# Antibody variants against a CDI immunity protein domain-containing protein

Target sequence: MDYDNEKNRKMVLSYYKVLGDDRFLTILDSYSKAEGYGVEAVWCVFAHEFKSWEEDYFGDTGVIYFFDYPIVPEEESVILDNEVFIKYLKEASAEYLTRHPDQLATVEDYIIRIEKEFVSN

Starting antibody Fv, with heavy (HC) and light (LC) chains each numbered sequentially: VH: QVQLVQSGAEVKKPGASVKVSCKASGYYFRFYSAHWVRQAPGQGLEWMGRISGILQLLKYAPRLQDRVTMTRDTSTSTVYMELSSLRSEDTAVYYCARSPVREPPGEYWGQGTTVTVSS VL: DVVMTQSPLSLPVTLGQPASISCKSSQSLLNDDGINSLNWFQQRPGQSPRRLIYEASNRDSGVPDRFSGSGSGTDFTLKISRVEAEDVGVYYCMQHKYDPYTFGQGTRLEIK

Backbone model:
């Protein structure tokens, strides 16, 4: 499965754009606790939040980004492995920091903690 | 107050398709799972598939997977089931059902839609 | 597919007497949290199914307390302590631990 592609990247980056800079640090805080984040029609959900008998179970690891009407005309989702999730999160973080350079230390600390949750043992 | 209203009875010829609708009212449509169950005349219940409530994940019964499509339209609070390549064995009453996310299935059921497949 | 086996398939009962329906699953329905993914449904003549019991033993809202569910793992029972005329219909167990969800064959309850 090739999770790293331009379609997926654009959809994931749009999640951060739609939620906006005001929510970005809140999103990072949720991720650092291994919890997803969403508002109404736009969500990010981690696989470990679901047990294998739950209807929303989509695997043991990974991340799904979900978009619904009216943000998109038809319901869309993107599944990523943890590695690609971190890659796109770092891209979104870099873009946020161009607008909020005073948050560099805060964002870097979150990214380290999030990597520990999702990529390390 | 909670209602699941299904589309009306259908008569189809073998090889055709049918699309049954199930319109929800009286609750916030987001965050409820939807299931489709059918019942052939004089027979028991057969689960056809579901749309999950949070992620909208589709799961179809393997026996029907090649012929069934389930969709959801949040803007009209409606779920749909389409069954293609109809056979006489597909003659049945088709029910939609819903439950809140993470709760057991089958909390509320629609009134049923009779689909008759005859040549 | 998980096979759900009900017995009896036909259950004539004298009004006011108890009734008992067995449901056996080909695989355990007990989840890691100690909860069984087993529901009971009632279908009265000409009506849609109605859930009576969820998680093997919990009654749905509005279900009379003469209905009770019990069992765990592979063996489950639905009991009606005193059958009333309105209880006529077909009763189904259903498992929702494994895909596809599967129903028992149904037990037709009739007043004799």
């Amino acid at each position: 499965m090739d999770y790293d592609n331009e379609k997926n990247r654009k959809m994931v980056l749009s999640y951060y754009k739609v939620l906006g800079d005001d929510r970005f640090l809140t999103i990072l805080d949720s991720y650092s606790k291994a919890e997803g984040y969403g508002v109404e029609a736009v969500w990010c959900v981690f696989a470990h939040e679901f047990k294998s008998w739950e209807e929303d179970y989509f695997g043991d690891t990974g991340v799904i980004y979900f978009f619904d009407y009216p943000i998109v005309p038809e319901e869309e989702s993107v599944i990523l492995d943890n590695e690609v999730f971190i890659k796109y999160l770092k891209e979104a973080s870099a873009e946020y920091l161009t607008r909020h350079p005073d948050q560099l230390a805060t964002v870097e600390d979150y990214i380290i903690r999030i990597e520990k949750e999702f990529v390390s043992n | 107050q909670v209602q699941l209203v299904q589309s009306g009875a259908e008569v189809k010829k073998p090889g055709a398709s049918v699309k049954v609708s199930c319109k929800a009212s009286g609750y916030y449509f987001r965050f409820y799972s939807a299931h489709w169950v059918r019942q052939a005349p004089g027979q028991g219940l057969e689960w056809m598939g579901r749309i999950s409530g949070i992620l909208q994940l589709l799961k179809y019964a393997p026996r029907l997977q090649d012929r069934v499509t389930m969709t959801r339209d949040t803007s009209t609070s409606t779920v749909y089931m389409e069954l293609s390549s109809l056979r006489s064995e597909d003659t049945a009453v088709y029910y939609c059902a819903r439950s809140p996310v993470r709760e057991p299935p089958g909390e509320y059921w629609g009134q049923g839609t009779t689909v008759t497949v005859s040549s | 597919d998980v096979v759900m086996t009900q017995s009896p398939l036909s259950l004539p009962v004298t009004l006011g007497q108890p009734a008992s329906i067995s449901c056996k699953s080909s695989q355990s329905l007990l989840n890691d949290d100690g909860i069984n993914s087993l529901n009971w449904f009632q279908q009265r003549p000409g009506q849609s199914p109605r859930r009576l019991i969820y998680e093997a033993s919990n009654r749905d809202s509005g279900v009379p307390d003469r209905f009770s569910g019990s069992g765990s793992g592979t063996d489950f029972t639905l009991k009606i302590s005193r059958v009333e005329a309105e209880d006529v219909g077909v009763y189904y167990c259903m498992q929702h631990k494994y895909d596809p969800y599967t129903f028992g064959q149904g037990t037709r309850l009739e007043i004799k």

All structures and outcomes here are computed predictions, untested by experiment.

## HC Ser52 to Arg

The likely effect of HC Ser52 to Arg is much weaker predicted binding than the starting design, our first parent. In CDR-H2, the serine sits against target Glu55 and Asp56 and hydrogen-bonds to Asp56. The variant has no reliable binding pose, suggesting that arginine is too bulky despite its complementary charge.

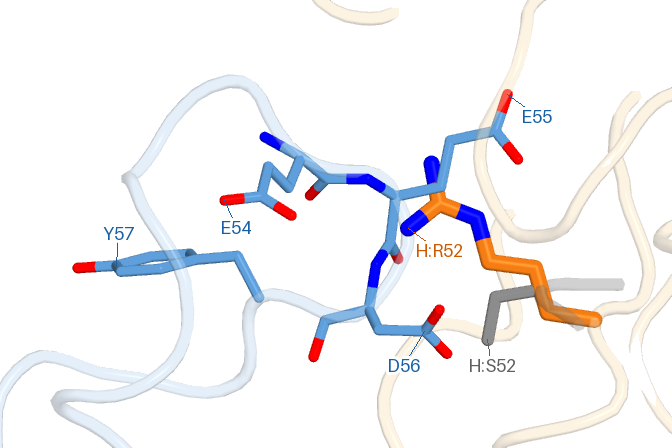
HC Ser52 to Arg overlaid on the parent's pose, with the old side chain gray, the new one orange and target Glu54, Glu55, Asp56 and Tyr57 blue. These views use one predicted model apiece and draw its polar contacts as dashes; some don't hold up in repeat predictions, and the text doesn't count them.

## HC Gln56 to Gly and LC Asp33 to Glu

Introduce HC Gln56 to Gly with LC Asp33 to Glu and you get better predicted binding. Glycine gives up a CDR-H2 contact with target Phe66, while the longer glutamate in CDR-L1 rests against target Trp53, which aspartate only grazes. Either mutation could be responsible, and both carry forward in the new parent.

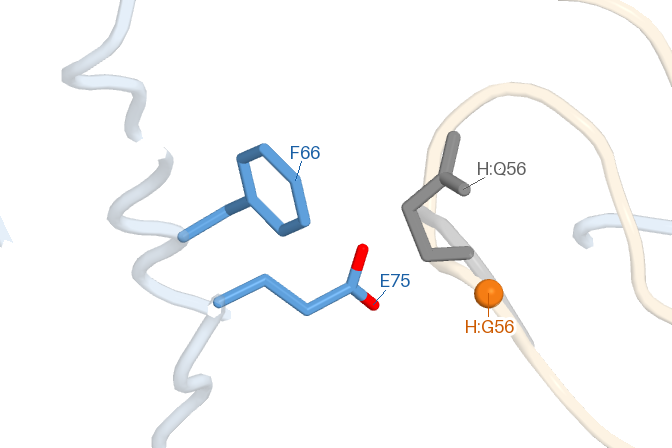
HC Gln56 to Gly, with target Phe66 and Glu75.

## HC Arg50 to Asp

HC Arg50 to Asp on the binder: predicted binding falls far below the parent's. This CDR-H2 arginine lies against target Glu55. Aspartate probably brings charge repulsion to that acidic loop, and the variant cannot be placed with confidence.

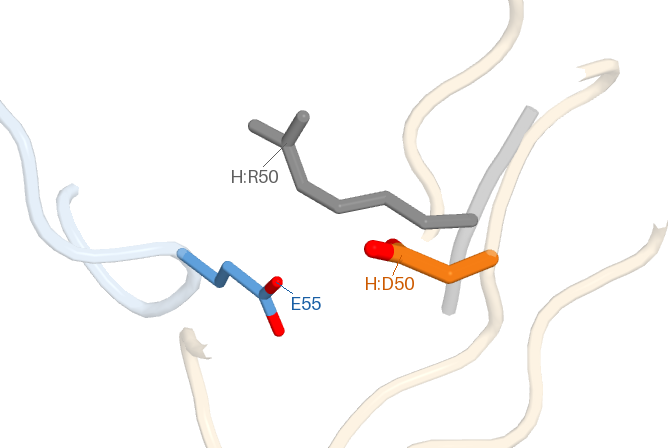
HC Arg50 to Asp overlaid on the parent's pose, with target Glu55.

## HC Leu55 to Gly and LC Glu33 to Arg

The expected effect of HC Leu55 to Gly with LC Glu33 to Arg is much weaker binding. In the parent, the leucine touches target Phe50, Asp56, Phe58 and Ile64, and the glutamate meets target Trp53. No dependable pose remains. Lost hydrophobic packing is a plausible cause, though the charge reversal may also matter.

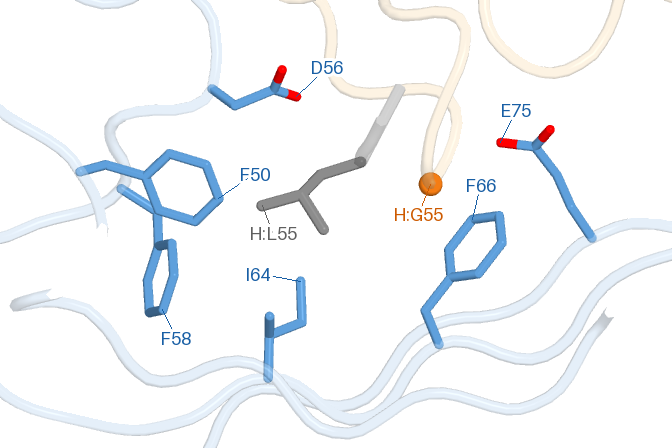
HC Leu55 to Gly overlaid on the parent's pose, with target Phe50, Asp56, Phe58 and Ile64.

## HC Ile54 to Lys

Introduce HC Ile54 to Lys and predicted binding declines steeply. This CDR-H2 isoleucine nestles against target Phe50 and Asp56, with a backbone hydrogen bond to the latter. Lysine leaves the pose uncertain, perhaps because the site needs a nonpolar side chain.

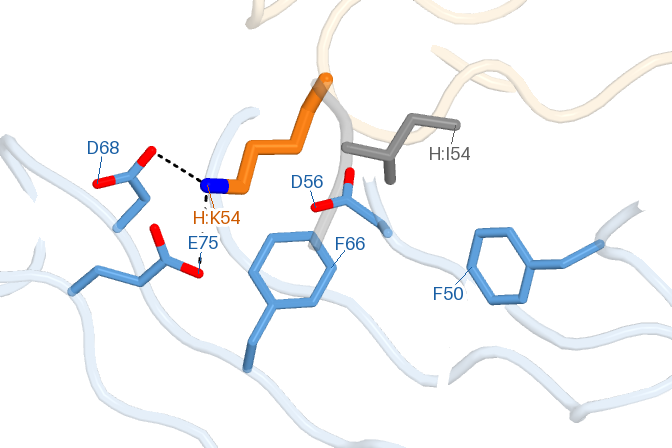
HC Ile54 to Lys, with target Phe50, Asp56 and Phe66.

## HC Ser52 to Val

HC Ser52 to Val on the binder: modelled binding is sharply down on the parent. Valine adds a branch and lacks the hydroxyl that serine offers target Asp56. Either difference could explain why no convincing pose emerges.

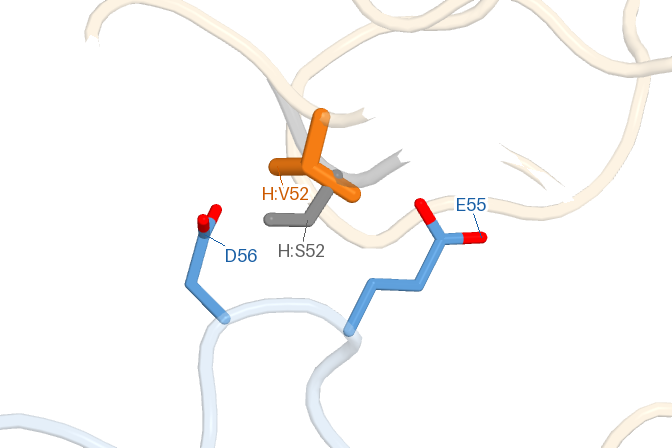
HC Ser52 to Val overlaid on the parent's pose, with target Glu55 and Asp56.

## HC Ile54 to Asn

The predicted effect of HC Ile54 to Asn is that binding gets much weaker. Asparagine is close to isoleucine in size, yet gives no trustworthy pose. Together with the lysine result, this suggests that target Phe50 needs a hydrophobic neighbor here.

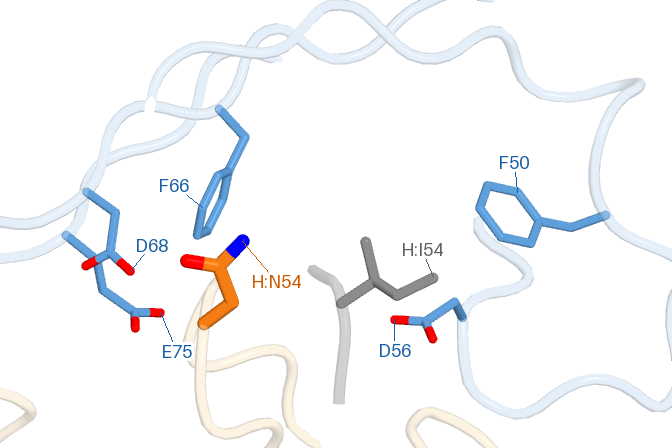
HC Ile54 to Asn overlaid on the parent's pose, with target Phe50, Asp56 and Phe66.

## HC Arg102 to His

Introduce HC Arg102 to His and you get an improvement in predicted binding. Both CDR-H3 residues touch target Phe50 and Glu54 and hydrogen-bond to the backbone of target Glu49. Histidine trades the Glu54 salt bridge for hydrogen bonding and also leans against Glu49, so its compact ring may fit better.

Elsewhere, HC Tyr28 gains contact with target Ala41, Trp43 and Phe66, while HC Ser52 and Leu57 lose their packing against target Asp56. This variant becomes the parent.

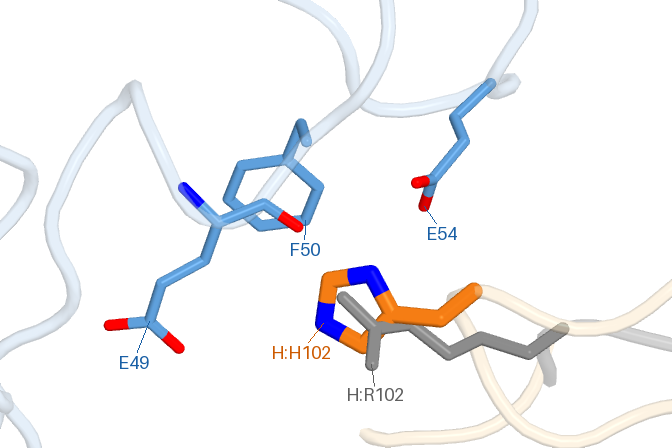
HC Arg102 to His, with target Glu49, Phe50 and Glu54.

## LC Ser37 to Phe

LC Ser37 to Phe on the binder: predicted binding rises above the parent's. The CDR-L1 serine has no consistent target contact, whereas phenylalanine reaches target Trp53. That aromatic pairing seems to outweigh the lost contact between HC Leu55 and target Phe58. The mutation is carried forward.

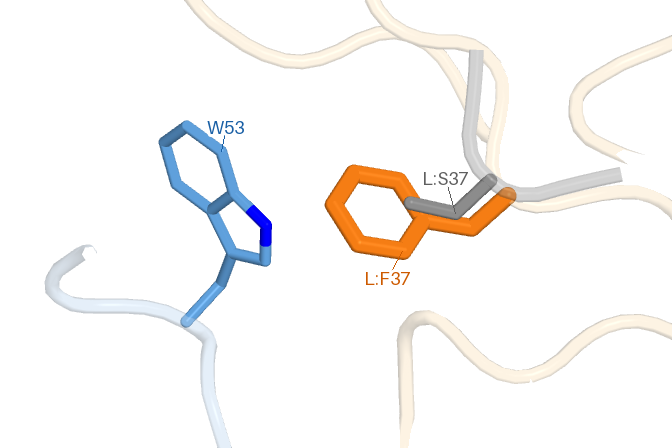
LC Ser37 to Phe, with target Trp53.

## HC Val101 to Phe and LC Leu29 to Val

The expected effect of HC Val101 to Phe with LC Leu29 to Val is weaker binding. In CDR-H3, valine only brushes target Glu54 and Asp56, while phenylalanine meets target Phe50. LC position 29 makes no lasting target contact either way.

Among other shifts, LC Glu33 gains a salt bridge to target Lys51, and LC Tyr101 loses its hydrogen bond to target Glu55. These mixed changes do not clearly explain the decline.

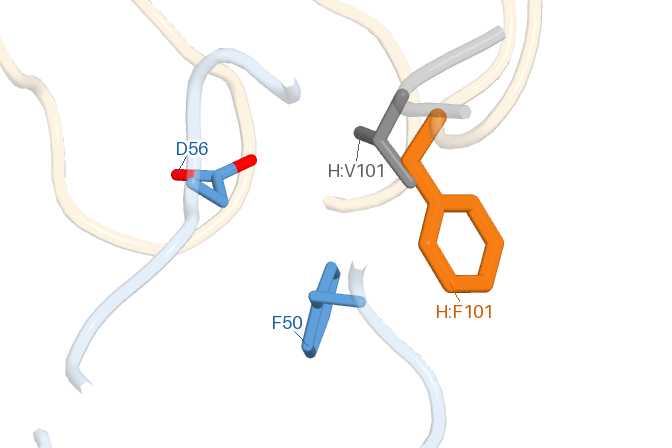
HC Val101 to Phe, with target Phe50 and Asp56.

## HC His102 to Ser and LC Ile35 to Leu

Introduce HC His102 to Ser with LC Ile35 to Leu and predicted binding declines. Serine still hydrogen-bonds to target Glu54 but loses histidine's packing and its bond to the target Glu49 backbone. In CDR-L1, leucine touches target Trp53 as isoleucine does. The contacts point toward the HC mutation, though this variant cannot separate the two.

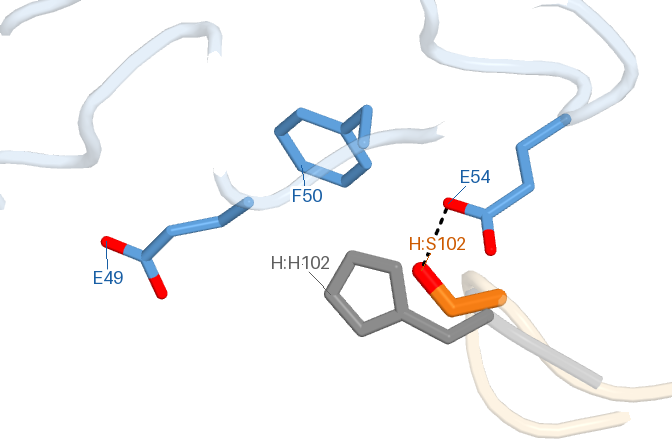
HC His102 to Ser, with target Glu49, Phe50 and Glu54.

## HC Phe31 to Arg and HC His102 to Arg

HC Phe31 to Arg and HC His102 to Arg on the binder: computed binding drops far below the parent's. The CDR-H1 phenylalanine lies against target Trp43 and Phe66, while its replacement finds no stable partner. HC Arg102 restores the salt bridge to target Glu54 but undoes an earlier gain, so both mutations may contribute.

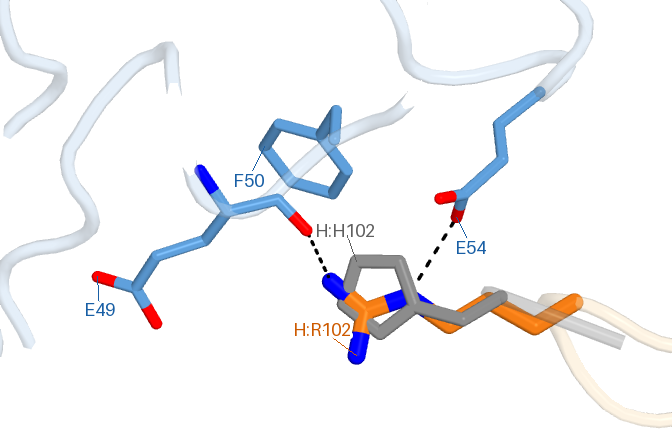
HC His102 to Arg, with target Glu49, Phe50 and Glu54.

## HC Ser52 to Thr and LC His96 to Tyr

The predicted effect of HC Ser52 to Thr with LC His96 to Tyr is that binding weakens. Threonine keeps the contact with target Glu55 and the hydrogen bond to target Asp56, which may be why it fares better than valine. LC position 96, in CDR-L3, has no persistent target contact before or after.

HC Arg30 loses its bond to the target Phe67 backbone, and HC Leu55 loses contact with target Ile64. Either mutation could be the cause.

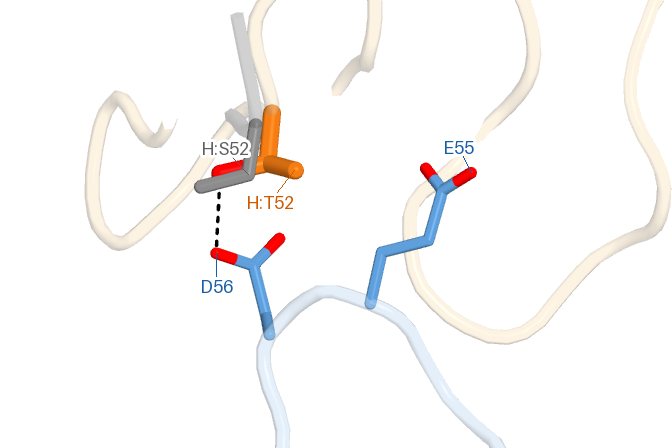
HC Ser52 to Thr, with target Glu55 and Asp56.

## HC Ser52 to Ile

Introduce HC Ser52 to Ile and you get a large decline in predicted binding. Isoleucine's side chain cannot hydrogen-bond to target Asp56, and the variant has no reliable pose. The site again appears to call for a small residue with a hydroxyl.

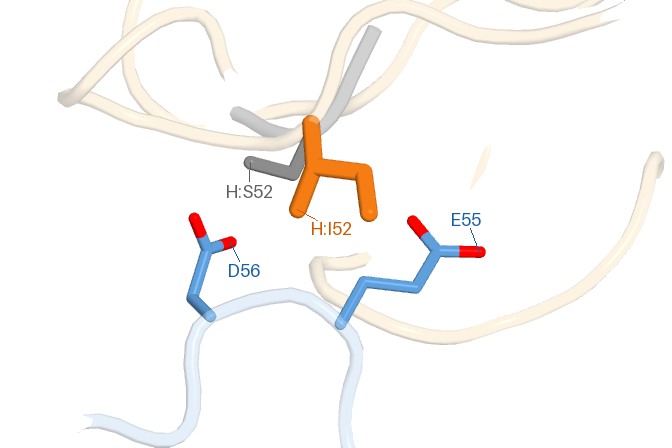
HC Ser52 to Ile overlaid on the parent's pose, with target Glu55 and Asp56.

## HC His102 to Arg and LC Glu33 to Asp

HC His102 to Arg and LC Glu33 to Asp on the binder: predicted binding is far weaker than the parent's. Arginine forms a salt bridge with target Glu54 but loses hold of target Glu49. Aspartate leaves target Trp53 for a salt bridge with target Lys51, and HC Ile54 loses contact with target Ile64. The added charge pairs apparently cannot offset the losses, though each mutation's share is unclear.

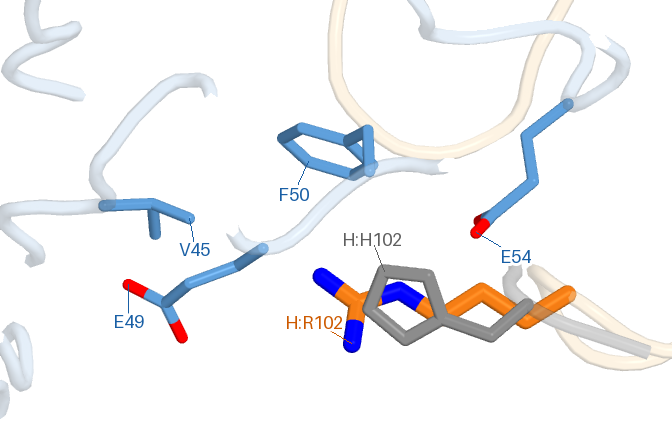
HC His102 to Arg, with target Val45, Glu49, Phe50 and Glu54.

## HC His102 to Ser

The expected effect of HC His102 to Ser alone is weaker binding. Serine retains a hydrogen bond to target Glu54 but gives up the ring's fit against target Glu49, Phe50 and Glu54. New contacts from HC Ser33 to target Glu55 and HC Leu55 to target Phe58 do not appear to compensate. The mutation is therefore costly even without LC Ile35 to Leu.

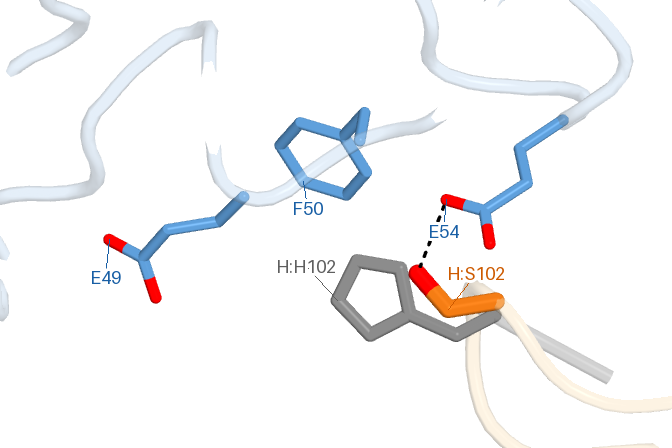
HC His102 to Ser, with target Glu49, Phe50 and Glu54.

## HC Arg30 to Leu

Introduce HC Arg30 to Leu and modelled binding falls sharply. This CDR-H1 arginine forms salt bridges with target Asp68 and Glu75, hydrogen-bonds to the target Phe67 backbone and lies against target Phe66. Leucine can supply none of the polar interactions, which probably explains its uncertain pose.

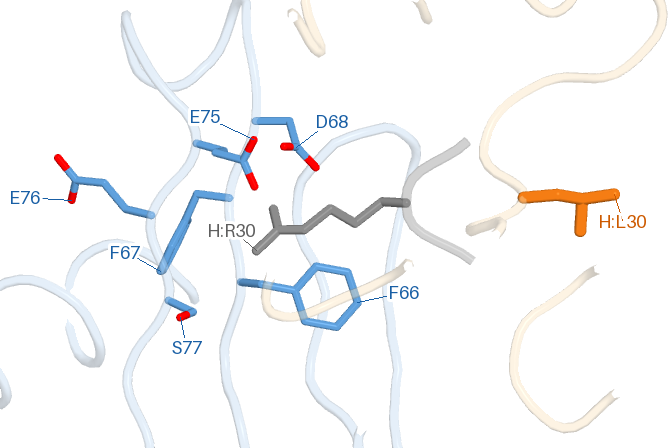
HC Arg30 to Leu overlaid on the parent's pose, with target Phe66, Phe67, Asp68 and Glu75.

## The resulting design and what the target wants

The best design combines HC Gln56 to Gly, HC Arg102 to His, LC Asp33 to Glu and LC Ser37 to Phe. It has a confidently modelled interface and is predicted to bind far better than the start.

Its sequence: VH: QVQLVQSGAEVKKPGASVKVSCKASGYYFRFYSAHWVRQAPGQGLEWMGRISGILGLLKYAPRLQDRVTMTRDTSTSTVYMELSSLRSEDTAVYYCARSPVHEPPGEYWGQGTTVTVSS VL: DVVMTQSPLSLPVTLGQPASISCKSSQSLLNDEGINFLNWFQQRPGQSPRRLIYEASNRDSGVPDRFSGSGSGTDFTLKISRVEAEDVGVYYCMQHKYDPYTFGQGTRLEIK

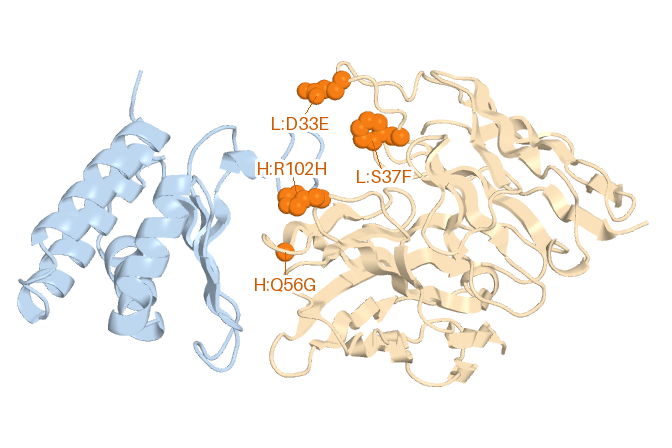
The final complex, with the target pale blue, the binder pale orange and side chains that differ from the start as orange spheres.

The predictions favor precisely placed partners for the target's acidic residues: HC Arg30 for target Asp68 and Glu75, HC Arg50 for target Glu55, and the small, hydroxyl-bearing HC Ser52 for target Asp56. At HC position 102, histidine suits target Glu49, Phe50 and Glu54 better than arginine or serine.

They also favor covering the target's aromatic residues, with hydrophobic HC Ile54 against target Phe50 and aromatic LC Phe37 against target Trp53. HC Phe31 on target Trp43 and Phe66, HC Leu55 on target Ile64, and LC Glu33 on target Trp53 look worth keeping too, although that evidence comes from paired mutations.

The predictions argue against bulky or nonpolar residues at HC position 52, polar ones at HC position 54, and removing the positive charge at HC positions 30 and 50. Acidic as this surface is, they do not favor adding positive charge at the expense of a close fit.